Student: The target is a CheW-like domain-containing protein from Nitrospirota, possibly just one domain of it: MDEDTRFLILSLDGDSYALPISRLQEITVPRDIHKDDGLSTLFEGAVEYRGRPIPVLNPKKVLNLAGKPGGVLLVVKGAKGPLGVLADEVREIIESNQKPAPVPAGVMDRGIRVFRGLIRHKGELILLLNEDGLVQ

The starting design is a 64-residue minibinder: MSEALRRLREARRQERAYARRRGRPPFVQDILFAAAEALVETGSLTLSEVEEILEAQPRLRFEN

Co-folded model of the target and the binder:
Amino acid sequence: MDEDTRFLILSLDGDSYALPISRLQEITVPRDIHKDDGLSTLFEGAVEYRGRPIPVLNPKKVLNLAGKPGGVLLVVKGAKGPLGVLADEVREIIESNQKPAPVPAGVMDRGIRVFRGLIRHKGELILLLNEDGLVQ
Amino acid sequence: MSEALRRLREARRQERAYARRRGRPPFVQDILFAAAEALVETGSLTLSEVEEILEAQPRLRFEN
Repeated sequence: MDEDTRFLILSLDGDSYALPISRLQEITVPRDIHKDDGLSTLFEGAVEYRGRPIPVLNPKKVLNLAGKPGGVLLVVKGAKGPLGVLADEVREIIESNQKPAPVPAGVMDRGIRVFRGLIRHKGELILLLNEDGLVQ
Repeated sequence: MSEALRRLREARRQERAYARRRGRPPFVQDILFAAAEALVETGSLTLSEVEEILEAQPRLRFEN
């Protein structure tokens, strides 16, 4: 299995976060998000994606960040199928030949679930999101 | 304790104080600084790199 070497840099509430390109299926605009009473309050609802509804997660709610839901929809591979993730902006795609640094075991159980690692880019330390952990 | 660790721990305390004044838990920033501390402890992050990281964090530039 190939290691992830390319990452999408996105913004939430003015700060950068990363996702592996290998997990990304589409970047689009969220349209017609409809409420779904079966989803937790972390979700804005569901949207149609390739003929079926997919859940749309607001990571600002997971991460206790401020502001309205992001205007960019990232469709990512989830454990139970495609998952929509809202971001404020997509900033760039970067390539790294180094594995992301792990989240230290002593940080927090929640931090280990929602982040899969850290990468450095242009003097910043950027948290790498764990898309599967965001929905737990 | 190294100077890099002292800088990170001070920044973490300041971030927690800032978050308390705003009524928000400092979840993401707390994780970021704890991870940076661990990287310093393993030799994977130098003082110079810590200074760059702290300078890039606008919320921590409160001395002005």

Where do they meet?

Tutor: The binder's second helix lies on a largely nonpolar target surface that includes Leu63, Pro104, Val114, Phe115, Leu118, Leu125 and Leu127. Its third helix reaches target Arg120 and Leu125, and binder Arg59 pairs with target Asp15. Every structure and outcome here is a computed prediction, not a laboratory measurement. Each candidate is compared with the reference, the best design so far.

Student: Should Ile31Val be avoided?

Tutor: No, it boosts predicted binding and becomes the reference. In the second helix, Ile31 touches target Val107, Gly111 and Phe115, while valine keeps only Phe115. The shorter side chain may let the helix settle more comfortably, and binder Glu52 now reaches target Gly123.

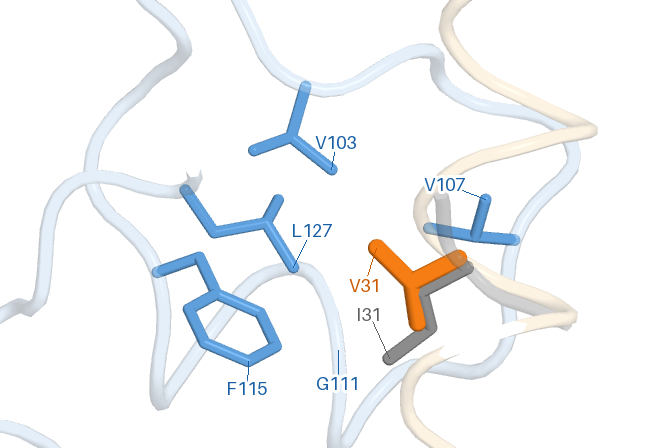
Ile31Val near target Val107, Gly111 and Phe115, with the old side chain gray, the new one orange and target residues blue. Dashes in these pictures mark polar contacts in a single prediction; only those that persist from model to model count as bonds in the text.

Student: Up, down or flat: how does Phe27Trp affect binding?

Tutor: Down, by prediction, so Phe27 stays. From the second helix, its ring nestles among target Leu63, Met108, Arg110, Gly111, Val114 and Phe115. Tryptophan yields no reliable bound arrangement, perhaps because its larger ring fits that pocket poorly.

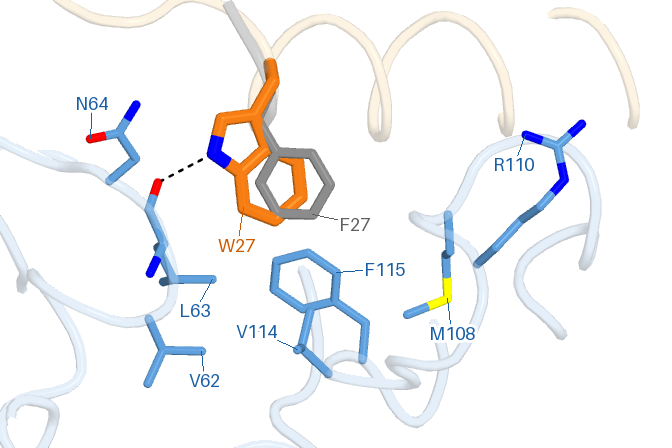
Phe27Trp beside target Leu63, Arg110, Val114 and Phe115.

Student: How would you summarise the consequence of Phe27Ser?

Tutor: Greatly reduced predicted binding, and the reference stands. The binder cannot be placed with confidence. A small, polar serine presumably leaves empty the greasy pocket that phenylalanine fills.

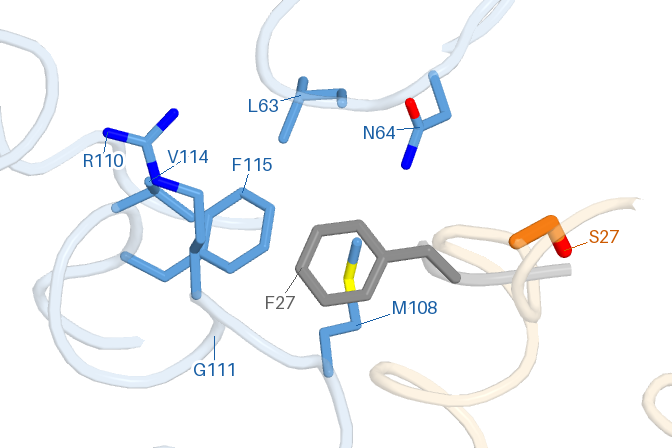
Phe27Ser beside target Leu63, Gly111, Val114 and Phe115.

Student: Will the target be bound less tightly after Phe27Ile+Ala35Leu+Leu39His?

Tutor: Yes, far less tightly in the prediction, so none is kept. All are in the second helix, where Phe27 fills its pocket, Ala35 rests on target Pro104 and Leu118, and Leu39 meets target Leu125. No dependable pose remains. Losing the ring, crowding a snug spot or adding polarity could each contribute.

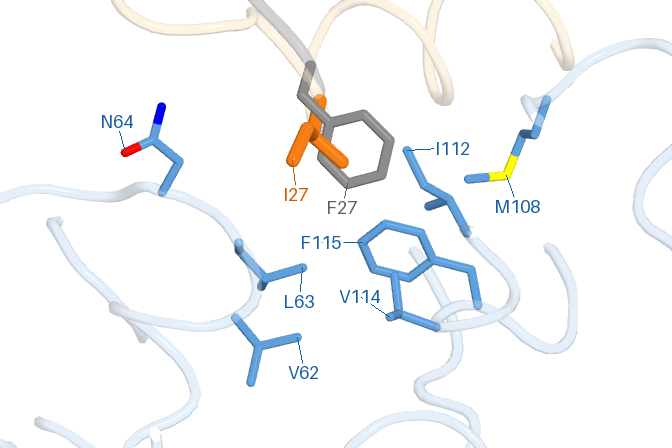
Phe27Ile beside target Leu63, Met108, Val114 and Phe115.

Student: Does Glu49Arg make this a weaker binder?

Tutor: Yes, it is predicted to be much weaker, and Glu49 stays. This third-helix glutamate lies against target Arg120 and forms a salt bridge with it. With arginine the pose becomes uncertain, plausibly because attraction turns into repulsion.

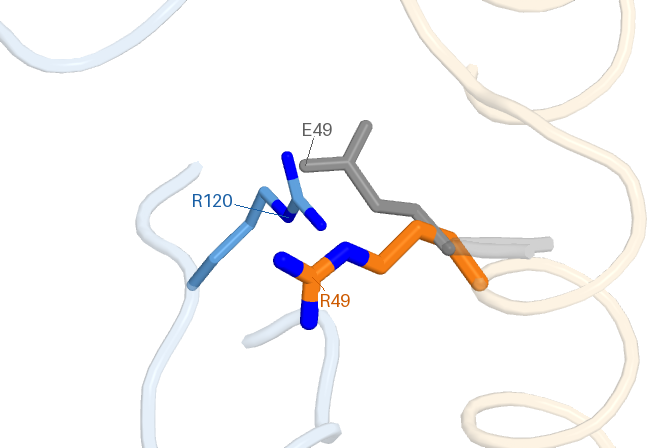
Glu49Arg beside target Arg120.

Student: Can you tell me whether Arg24His+Glu52Leu+Ile53Thr damages the interface?

Tutor: No, predicted binding holds about level, so the reference is unchanged. In a binder loop, His24 loses arginine's faint contact with target Asp13. In the third helix, Leu52 gives up a salt bridge to target Arg120 but still touches Gly123, while Thr53 swaps packing on target Leu125 for a hydrogen bond to its backbone. Binder Ser44 gains a backbone hydrogen bond to Arg120, so gains may offset losses.

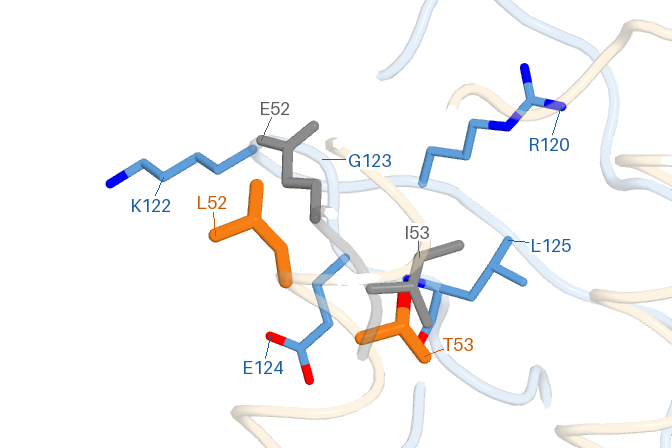
Glu52Leu+Ile53Thr near target Arg120, Gly123 and Leu125.

Student: Is Glu52Lys one to avoid?

Tutor: Yes, predicted binding drops, and Glu52 stays. Lysine loses the salt bridge to target Arg120 and only grazes Gly123, while binder Glu49 packs less against Arg120. Since the candidate with leucine here holds level, the added positive charge may matter more than the missing bridge.

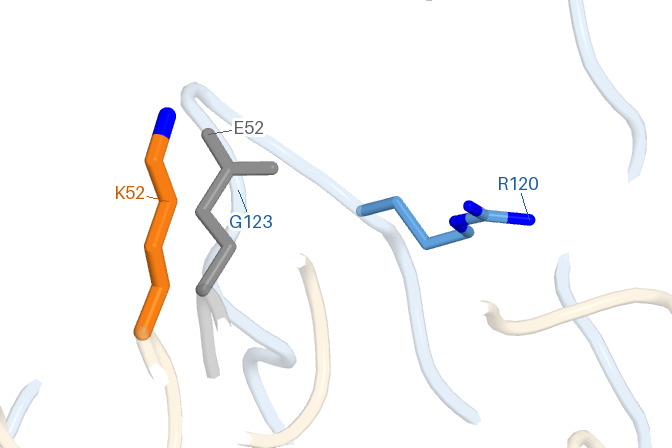
Glu52Lys near target Arg120 and Gly123.

Student: Up, down or flat for Val31Tyr+Ala34Ile+Glu49Asp?

Tutor: Down in the prediction, and the candidate is set aside. In the reference, Val31 sits on target Phe115, Ala34 brushes target Pro104 and Val107, and Glu49 pairs with target Arg120. The candidate has no trustworthy pose. Aspartate keeps the charge, so extra bulk on the second helix is the likelier cause, though no mutation is isolated.

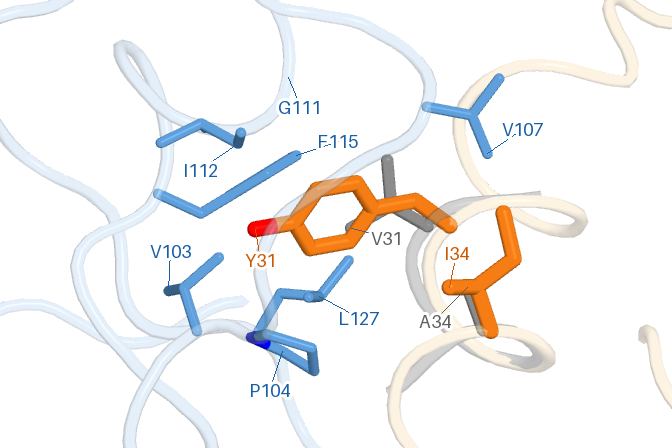
Val31Tyr+Ala34Ile near target Pro104, Val107 and Phe115.

Student: What does Gln14Arg mean for binding, in short?

Tutor: Enhanced predicted binding, making it the new reference. Position 14 is in the first helix, where neither side chain holds a steady target contact. Elsewhere, binder Gln57 now packs against target Glu124 and Leu125 and hydrogen-bonds to the Leu125 backbone. The effect seems indirect, and the contacts don't show how it arises.

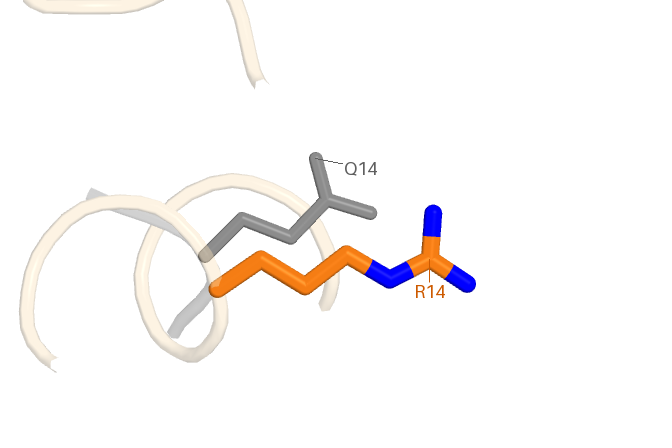
Gln14Arg, with no target residue close enough to be drawn.

Student: Is the target held less tightly after Phe27Met?

Tutor: Yes, far less tightly as modelled, so Phe27 remains. No convincing pose emerges. Methionine is nonpolar but flexible, which suggests that the pocket by target Leu63, Val114 and Phe115 needs the ring's flat shape as well as its greasiness.

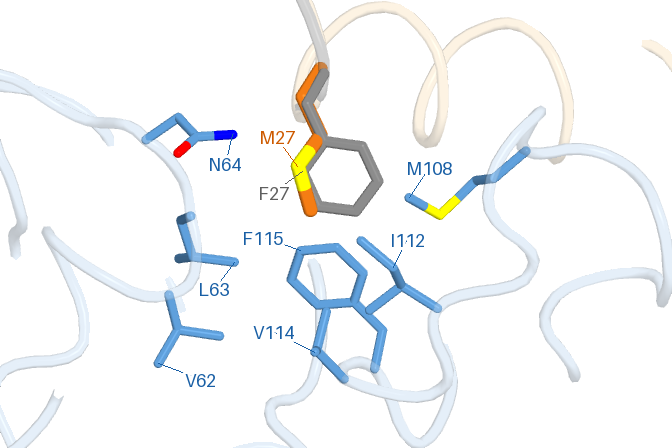
Phe27Met beside target Leu63, Val114 and Phe115.

Student: Does Glu49Lys weaken the binder?

Tutor: Yes, predicted binding is much weaker, and the reference stands. Glutamate's salt bridge to target Arg120 is no longer possible, and the placement is unreliable. Lysine and arginine fare alike, pointing to positive charge as the problem.

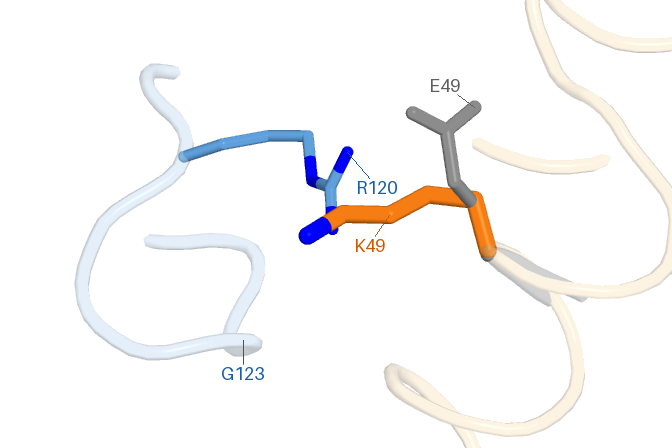
Glu49Lys, laid onto the earlier design's pose, near target Arg120 and Gly123.

Student: Would Gln57Ser damage the interface?

Tutor: No, binding is expected to hold, and the reference keeps Gln57. Serine in this loop only skims target Glu124 and Leu125, losing glutamine's packing and its hydrogen bond to the Leu125 backbone. Those contacts appear dispensable, so they may not explain the gain from Gln14Arg.

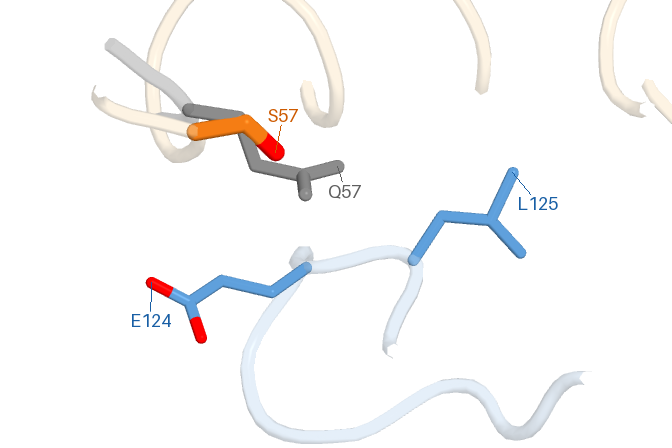
Gln57Ser beside target Glu124 and Leu125.

Student: Should Glu52Pro be avoided?

Tutor: Yes, predicted binding falls sharply, so Glu52 stays. Its contacts with target Arg120 and Gly123 give way to an uncertain pose. Besides removing the charge, proline lacks a backbone amide hydrogen and probably disrupts the third helix.

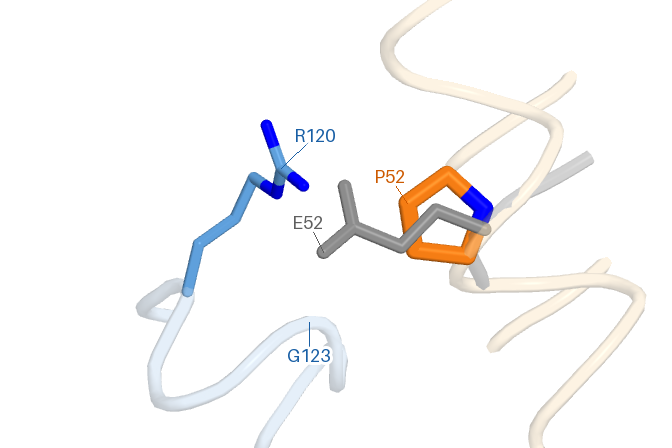
Glu52Pro, laid onto the earlier design's pose, near target Arg120 and Gly123.

Student: Does binding go up, go down or stay flat with Ala36Val?

Tutor: Down, as computed, and Ala36 is retained. Either side chain in this second-helix position only brushes target Leu125, but with valine, binder Leu32 and Gln57 both lose their packing on that leucine. The branched side chain may nudge its neighbours out of place.

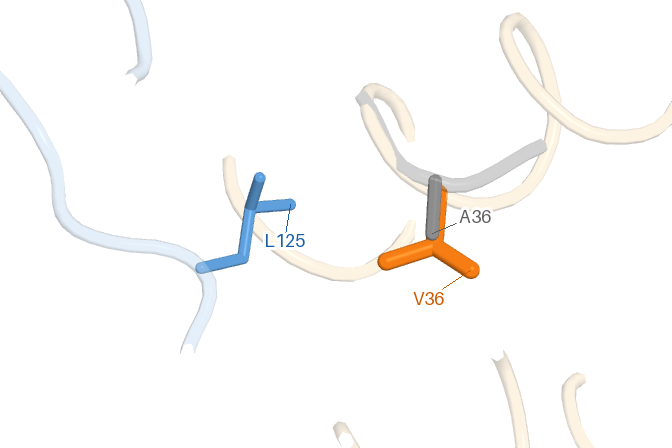
Ala36Val beside target Leu125.

Student: How would you sum up Pro25Ser+Gln29Gly+Glu49Asp?

Tutor: Enhanced predicted binding, and this becomes the reference. In the loop before the second helix, Ser25 packs against target Asn64, which proline hardly reaches. Position 29 has no steady target contact either way, and Asp49 preserves the salt bridge to target Arg120. Binder Ala56 and Pro58 gain contact with target Glu124, while binder Arg59 loses a salt bridge to target Asp13. No single mutation can take the credit, but aspartate is evidently acceptable at 49.

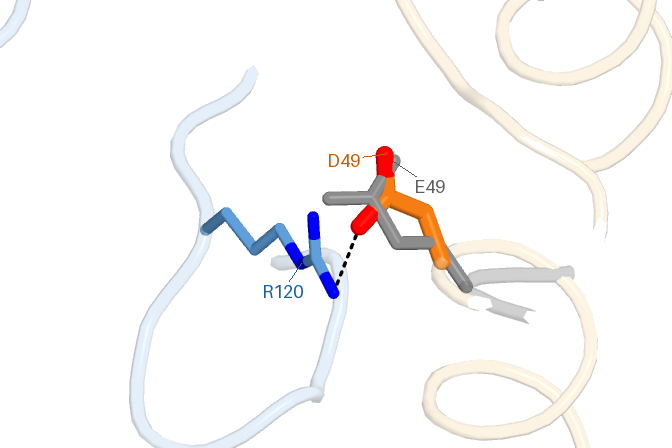
Glu49Asp beside target Arg120.

Student: Will the target be bound less tightly after Phe27Ser+Val31Leu+Glu52Trp?

Tutor: Yes, far less tightly by prediction, so none carries forward. The reference has Phe27 in its pocket, Val31 on target Phe115 and Leu127, and Glu52 paired with target Arg120. The candidate has no credible pose. Phe27Ser is very damaging alone, so this says little about the other mutations.

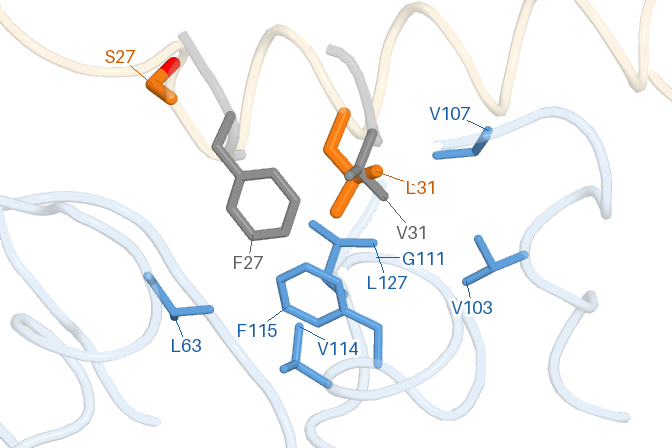
Phe27Ser+Val31Leu, laid onto the earlier design's pose, near target Leu63, Phe115 and Leu127.

Student: Does Phe27Arg give a weaker binder?

Tutor: Yes, weaker in the prediction, and Phe27 stays. Arginine hydrogen-bonds to the backbone of target Val62, but the ring's packing across the pocket is gone. That polar contact apparently cannot repay the lost nonpolar burial.

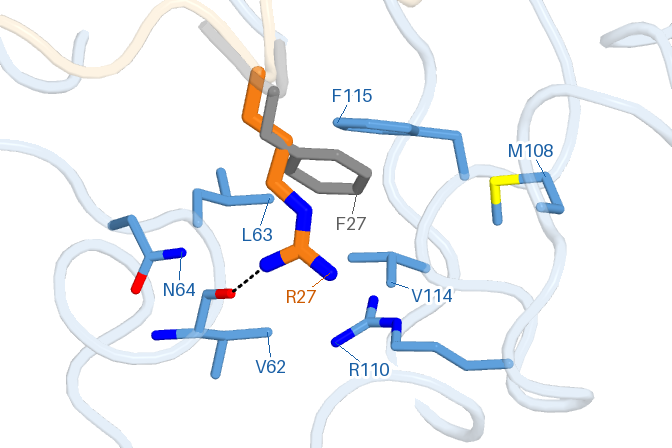
Phe27Arg near target Val62, Leu63, Val114 and Phe115.

Student: Can you tell me whether Glu15His+Ala38Glu+Phe62Gly harms the interface?

Tutor: No, it is predicted to benefit binding and becomes the reference. Binder positions 15, in the first helix, and 62, near the chain's end, have no steady target contact before or after. On the second helix, Glu38 rests on target Pro104 as alanine does. Binder Arg59 regains its salt bridge to target Asp13 and hydrogen-bonds to its backbone, and binder Leu45 packs on target Arg120, though binder Val28 and Ala56 lose contacts. Which mutation is responsible remains unclear.

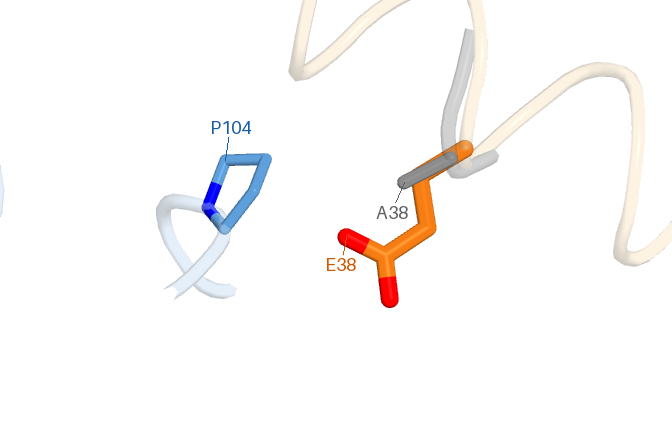
Ala38Glu beside target Pro104.

Student: Which design is best overall?

Tutor: That one, with a confidently modelled interface and predicted binding far better than the start. It carries Gln14Arg+Glu15His+Pro25Ser+Gln29Gly+Ile31Val+Ala38Glu+Glu49Asp+Phe62Gly.

Its sequence is: MSEALRRLREARRRHRAYARRRGRSPFVGDVLFAAAEELVETGSLTLSDVEEILEAQPRLRGEN

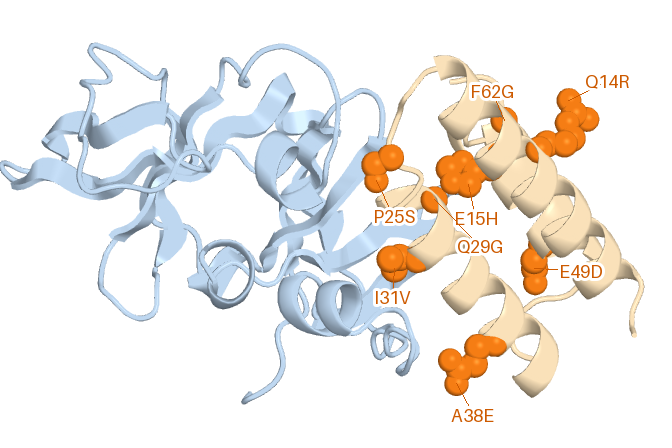
The final complex, with the target pale blue, the binder pale orange and side chains that differ from the start as orange spheres.

Student: So what does this target want from a binder?

Tutor: The predictions favor phenylalanine at binder position 27, filling the pocket around target Leu63, Val114 and Phe115. Every replacement tried there fares worse. Along the same helix they favor compact nonpolar side chains: valine at 31 against target Phe115 and Leu127, and alanine at 36. The best design also keeps Ala34 and Ala35 against target Pro104, although larger residues there appear only in combinations, and its Leu32 and Ile53 cover target Leu125.

Facing target Arg120, they favor an acid at binder position 49, either aspartate or glutamate, with Glu52 as a more negotiable partner. At the edge, binder Arg59 pairs with target Asp13 and Asp15, while binder position 57 tolerates serine. The predictions argue against positive charge at 49 or 52, proline at 52, extra bulk at 36 and giving up Phe27.